Designing a minibinder for an Asp23/Gls24 family protein

The starting design is an 80-residue minibinder that lays its second strand along a strand of the target, an Asp23/Gls24 family envelope stress response protein from Fervidobacterium. All structures and binding changes here come from computer predictions, not measurements.

Target sequence: MKFQGTCGEIEVTEKALKKIVYYALTELSDRLNVAAKNWLQKVLNVFSSEESNVVINEDEASITVDLYVAIGYGINIPETFAMLKEKIIESFKKHLALENVEVNMHVTEVK

Starting binder: SPSERVVAFRMKKEAVNNDVVMRLKKLGKKLGLRLEFSFQGDVVVVVVGRDESSSDEALRRIAEAIRKADPTAELVEVDN

Predicted starting complex, target first:
């Protein structure tokens, strides 16, 4: 994905985008963790060399972030989604001035 | 097992609280089904994974439970 910077156009790799997402996730580690394995990714035949717990799809003016997570037992799931979404959207706005960000939280396990 | 068989239901977000998630996952486990809850804006997409050993009755029972929680729930296509 490419952005305008102080010295012109800046290109941001998918790996860098994932790091922004992972950083936001650390602030919610008391409620959720990325899933170590995702049965749905296996069912849908996702063939990356490693299972990806963070999937980023880029469109011309927007980003969709799909997160595969395990939620702690007793944690309020809808509230956690709202917090996760806010953190990720804030991070993309702050670091990349990107405002068209959709966040999908896939709950694969409740511990 | 052939875990390729996946169906999905769209539910309103306000119909899906912790009790609903836990009840549906528990019922799914009892029926040999795997459930994933995908929170997307104002909706929740409930993805149901089944293998060849799972019966059509198991799917009907989980669909019934979903619609009991949200009568407007509808079957949706899952993108591959």
């Amino acid at each position: 994905m490419k952005f305008q910077g102080t010295c012109g156009e800046i290109e941001v790799t998918e790996k860098a985008l994932k790091k922004i997402v992972y950083y936001a996730l650390t602030e919610l580690s008391d409620r959720l963790n990325v899933a170590a394995k995702n049965w749905l990714q296996k069912v849908l035949n996702v063939f990356s060399s490693e299972e990806s717990n963070v999937v980023i799809n880029e469109d011309e003016a927007s980003i969709t972030v799909d997160l595969y997570v395990a939620i702690g037992y007793g944690i309020n799931i809808p509230e956690t989604f709202a917090m996760l979404k806010e953190k990720i959207i804030e991070s993309f706005k702050k670091h990349l001035a990107l405002e068209n960000v959709e966040v999908n939280m896939h709950v694969t396990e409740v511990k | 097992s052939p875990s390729e068989r996946v169906v999905a239901f769209r539910m309103k977000k306000e119909a899906v609280n912790n009790d609903v998630v836990m009840r549906l996952k528990k019922l799914g486990k009892k029926l040999g089904l795997r459930l994933e809850f995908s929170f997307q804006g104002d909706v929740v997409v409930v993805v149901v994974g089944r293998d060849e050993s799972s019966s059509d009755e198991a799917l009907r029972r989980i669909a019934e439970a979903i619609r009991k929680a949200d009568p407007t729930a509808e079957l949706v296509e899952v993108d591959n």

Binder F37 and F39 form backbone hydrogen bonds with target V107 and M105, and the F39 ring sits among target I77, P78, F81, M105 and V107. On one side, the binder's first helix meets the target's loops around Y73 and V110. On the other, binder R34 and E36 reach the target helix bearing W39 and L40. Each variant is built on, and compared with, the working design, meaning the best so far.

1. P2L changes a binder loop proline that has no steady target contact. Is this variant predicted to improve on the working design? No, it is roughly equal. Leucine finds no lasting partner either, and proline stays.

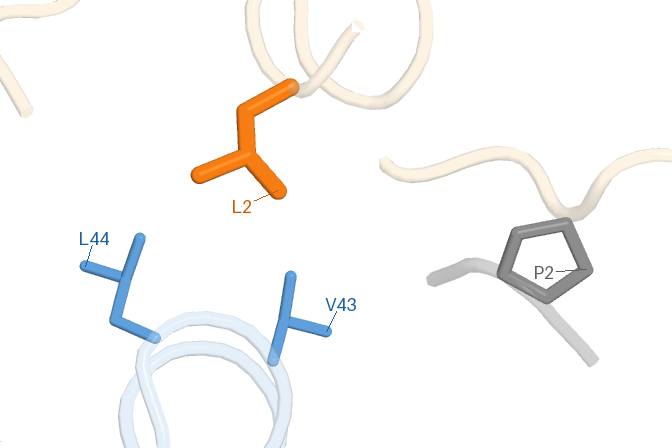
P2L near target V43 and L44, with the old binder laid onto the new pose; in close-ups, the old side chain is gray, the new one orange and the target blue. Each close-up shows one of several predicted models, with close polar atoms joined by dashes; the discussion ignores those that don't recur across predictions.

2. Binder N18, in the first helix, hydrogen-bonds to the backbone of target I75 and I77 and rests against N76 and I77. True or false: N18L strengthens predicted binding. False; it is essentially unchanged. Leucine gives up the hydrogen bonds and touches target Y73, I77 and V110, while binder F39 loses target P78. Nonpolar contact may roughly repay what is lost. Asparagine stays.

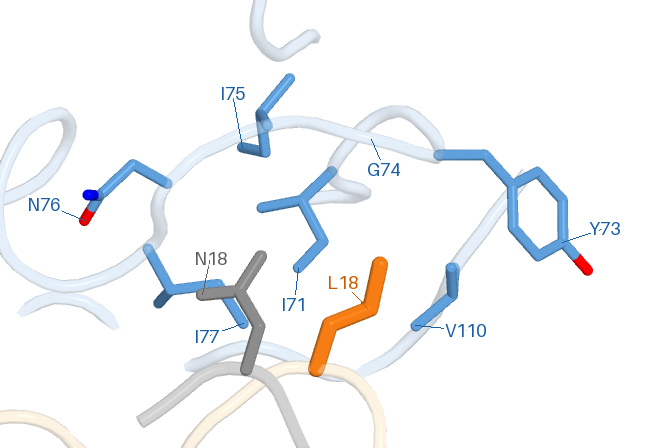
N18L with target I71, Y73, G74, I75, N76, I77 and V110.

3. N18H replaces the same asparagine, with its bonds to target I75 and I77. Is that a predicted gain, loss or wash? A gain. Histidine bonds to the backbone of target G72 and K111 and leans on V110. Binder K13 also gains target P78, and binder V21 gains V110. A polar ring may suit this spot because it can both bond to exposed loop backbone and cover nonpolar surface. N18H joins the working design.

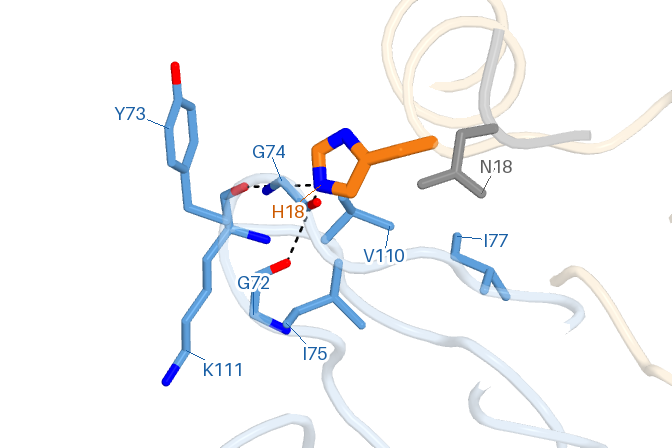
N18H with target G72, Y73, G74, I75, I77, V110 and K111.

4. S1L alters the binder's first residue, which has no regular contact with the target. How would you describe its impact on predicted binding? Negligible, most likely. Leucine stays clear of the target too. Binder H18 loses its bond to target K111 at no evident cost, and serine is kept.

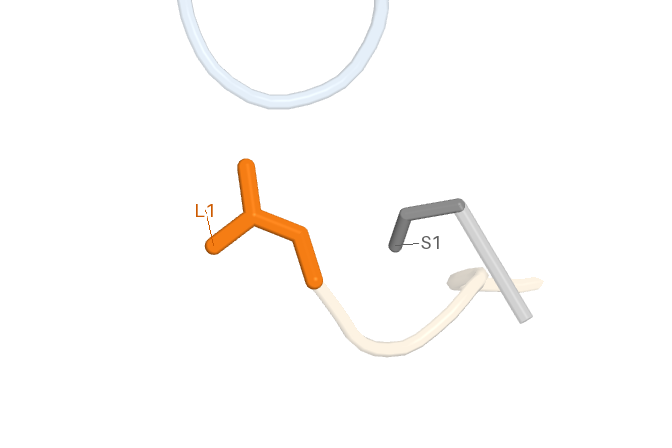
S1L, with the old binder laid onto the new pose and no target residue close enough to draw.

5. E36L changes a second-strand glutamate lying against target L40, Y68, H106 and T108. Is the variant predicted to beat the working design? Yes, it is an improvement. Leucine touches target W39, L40, H106 and T108, and binder H18 picks up target Y73. This largely nonpolar patch probably prefers a hydrocarbon side chain to a charge that must shed water. E36L is carried forward.

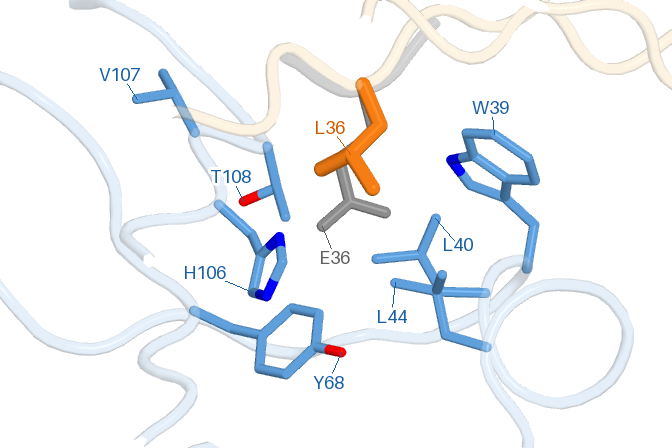
E36L with target W39, L40, L44, Y68, H106, V107 and T108.

6. Binder L35, on the same strand, only grazes target W39 and T108. True or false: L35Q tightens modelled binding. False; it gets much weaker. The variant cannot be placed reliably on the target, so contacts do not explain the result. Neighboring side chains on a strand point opposite ways, so L35 may face inward and support the binder's fold. Leucine stays.

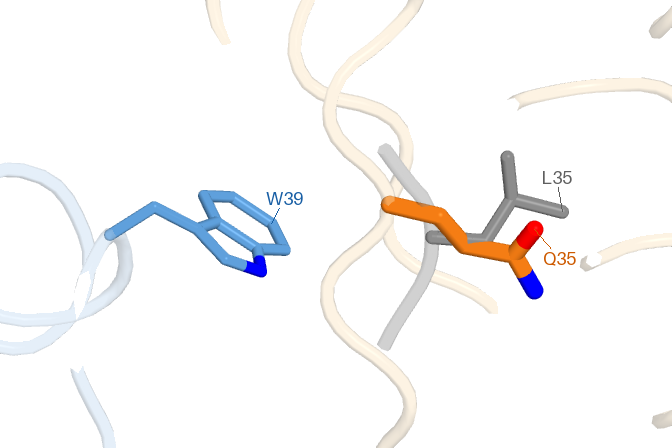
L35Q near target W39, with the variant laid onto the earlier design's pose.

7. P2L comes up again, with the proline still making no steady contact. Is it a predicted gain, loss or wash in this background? A wash. Leucine again fails to engage the target and is not adopted.

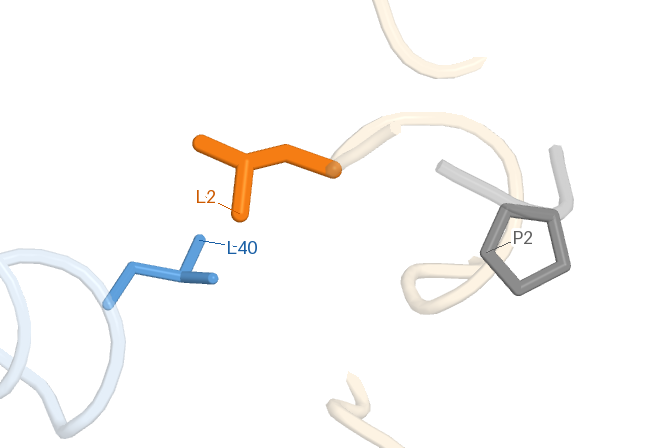
P2L near target L40, with the old binder laid onto the new pose.

8. F39M replaces the second-strand ring nestled among target I77, P78, F81, M105 and V107. What is the expected impact on binding? Strongly negative. Methionine keeps the backbone bond to M105 and most neighbors but loses V107. Binder K13 also loses target F81, and binder H18 its bonds to target G72 and K111. A flexible chain probably fills this pocket less well than a broad, rigid ring. Phenylalanine stays.

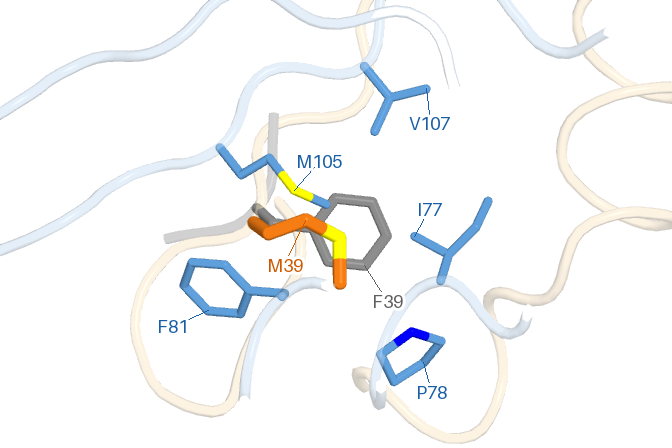
F39M with target I77, P78, F81, M105 and V107.

9. K25I changes a first-helix lysine that hydrogen-bonds to the backbone of target T108. Does the model favor this variant over the working design? No, they are roughly equal. Isoleucine only brushes target T108 and E109, while binder L36 gains target Y68 and binder V47 gains target L40. The lysine's bond may be worth little, or these gains may offset it. Lysine is kept.

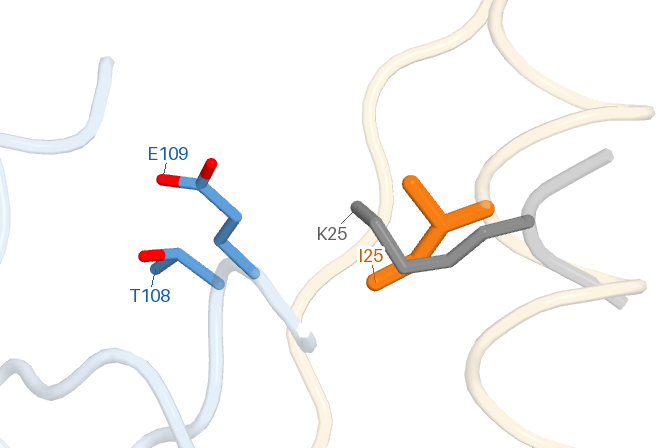
K25I with target T108 and E109.

10. K13L, V16L and R34L arrive together. In a binder loop, K13 touches target P78 and F81, close to the like-charged K85, and V16 skims I77 and P78. On the second strand, R34 rests on target W39. True or false: the trio strengthens predicted binding. False; it is essentially unchanged. L13 and L16 touch the same residues as before, without the charge repulsion. L34 adds target L40, but binder L36 loses it, and binder H18 loses its bond to target K111. Gains and losses may cancel, and none of the mutations is kept.

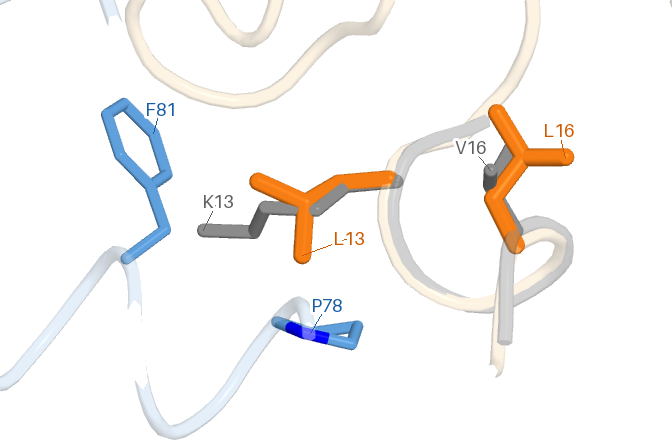
K13L and V16L with target P78 and F81.

11. This variant combines S1G, V6E and H18N. Binder S1 has no steady contact, V6 on the first strand grazes target V43, and H18 now bonds to the backbone of target G72, G74 and K111 while touching Y73, G74 and V110. Is the prediction a gain, loss or wash? A wash. G1 remains free, E6 settles against target V43, and N18 recovers its bonds to target I75 and I77. Histidine's earlier advantage may depend on context or be offset by the other mutations. The working design is unchanged.

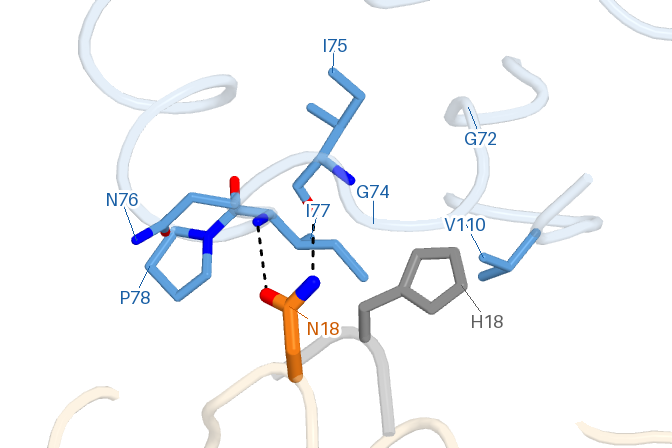
H18N with target G72, G74, I75, N76, I77, P78 and V110.

12. V6A, H18A and L36E change the valine near target V43, the histidine bonded to the target's loops, and the leucine against target W39, L40, H106 and T108. How does predicted binding respond? Very negatively. A6 has no steady contact and A18 keeps only target V110. E36 hydrogen-bonds to target H106 and touches L40 but loses W39 and T108. The drop fits the earlier preference for leucine at 36, though the blame cannot be divided. All three are discarded.

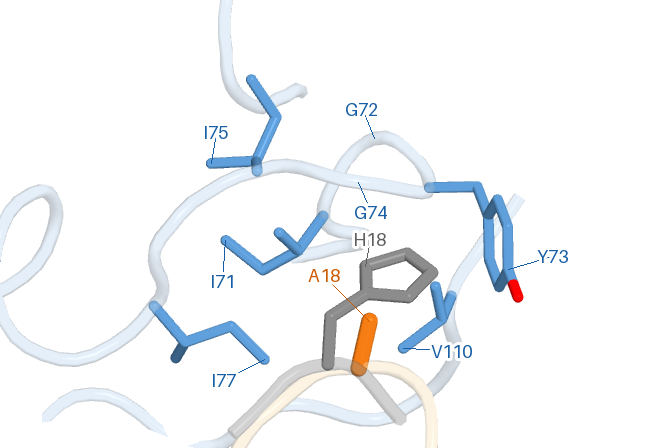
H18A with target I71, G72, Y73, G74, I75, I77 and V110.

13. L36F acts alone on the leucine that meets target W39, L40, H106 and T108. Is it predicted to be an improvement? No, it is a large step backward. The ring gains target N38 but loses H106, while binder H18 loses its bond to target G72 and binder V21 loses target I77. Phenylalanine may be too bulky here, shifting the wider interface. Leucine stays.

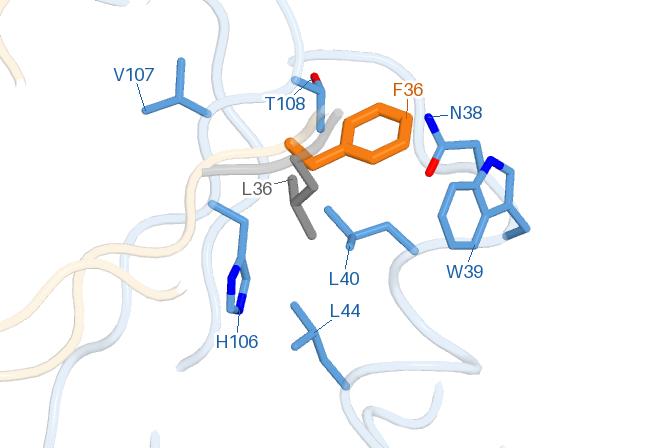
L36F with target N38, W39, L40, L44, H106, V107 and T108.

14. E4A, G49F and I66L come as a set. Binder E4, in a loop, and I66, in the second helix, have no steady contact, while G49 on the third strand just reaches target W39. True or false: the set strengthens predicted binding. True, it improves. F49 lies against target W39, L40 and V43, while A4 and L66 stay off the interface. Covering that nonpolar helix face is a plausible explanation, but no variant isolates G49F. All three are carried forward.

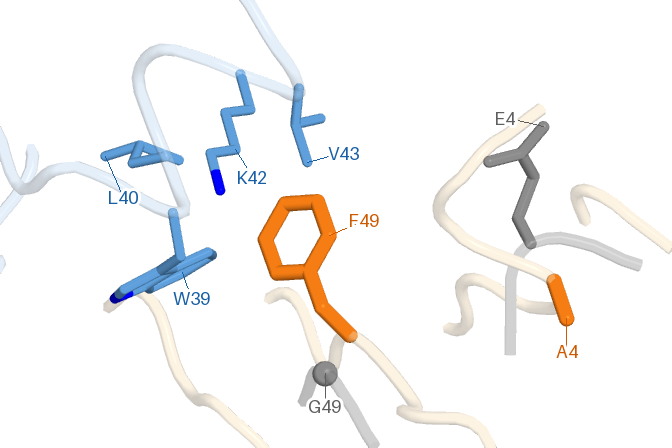
G49F and E4A with target W39, L40, K42 and V43.

15. P2L, K29R and D79H change two binder loop residues and a first-helix lysine, none in steady contact with the target. Does the model see a gain, loss or wash? A wash. The replacements make no lasting contacts either, and none is kept.

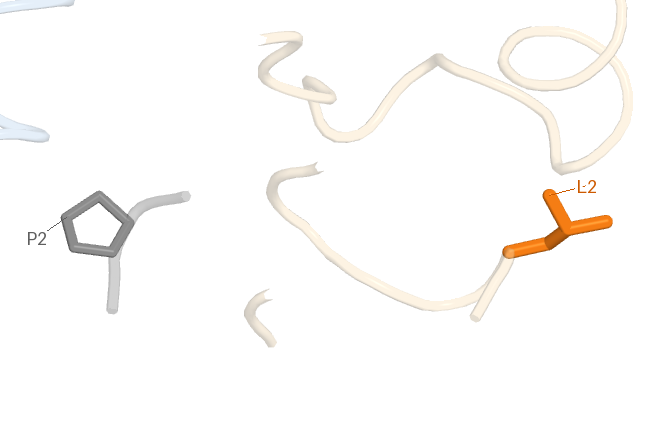
P2L, with the old binder laid onto the new pose and no target residue near enough to draw.

16. H18F, R34W and F39L are made together. Binder H18 currently touches target V110 and bonds to K111, R34 rests on target W39, and F39 fills the pocket by target F81. What is the expected impact on binding? Negative, most likely. F18 touches target Y73, G74 and V110 without hydrogen bonding, W34 adds target V43, and L39 loses target P78 and V107. A less well filled pocket would echo F39M, but the mutations cannot be judged separately. The set is dropped.

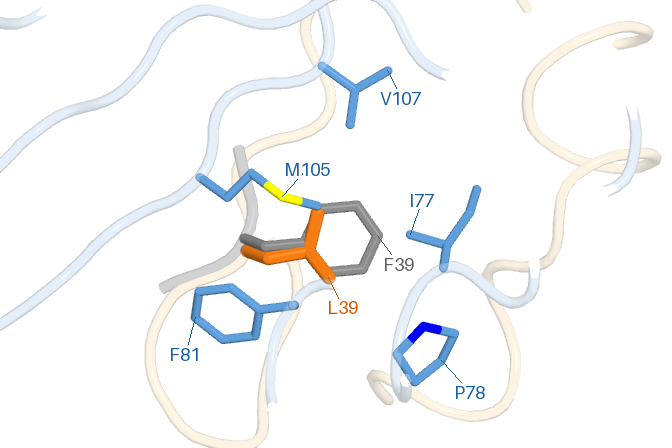
F39L with target I77, P78, F81, M105 and V107.

The best design overall is variant 14, which carries E4A, N18H, E36L, G49F and I66L. It is predicted to bind far better than the start, with a confidently modelled interface.

Final binder: SPSARVVAFRMKKEAVNHDVVMRLKKLGKKLGLRLLFSFQGDVVVVVVFRDESSSDEALRRIAEALRKADPTAELVEVDN

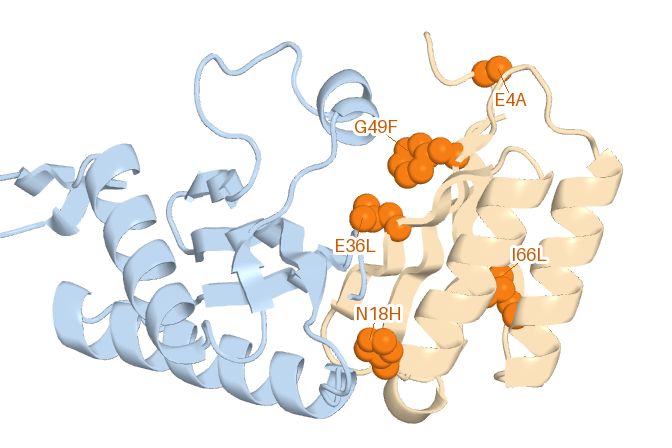
The final complex, with the target pale blue, the binder pale orange and side chains that differ from the start as orange spheres.

The predictions favor a binder that pairs its backbone with target M105 and V107 and places phenylalanine at position 39, in the pocket by target I77, P78 and F81. They favor a medium-sized nonpolar side chain, leucine, at 36 against target L40, H106 and T108. At 18, histidine bonding to the target's loop backbone is preferred, though asparagine can hold its own. An aromatic ring at 49, over target W39, L40 and V43, looks useful but is tested only in combination.

The predictions argue against methionine at binder position 39, glutamate or phenylalanine at 36, and glutamine at 35, despite that position's scant target contact. Adding leucines at the binder's free N-terminus brings no predicted benefit.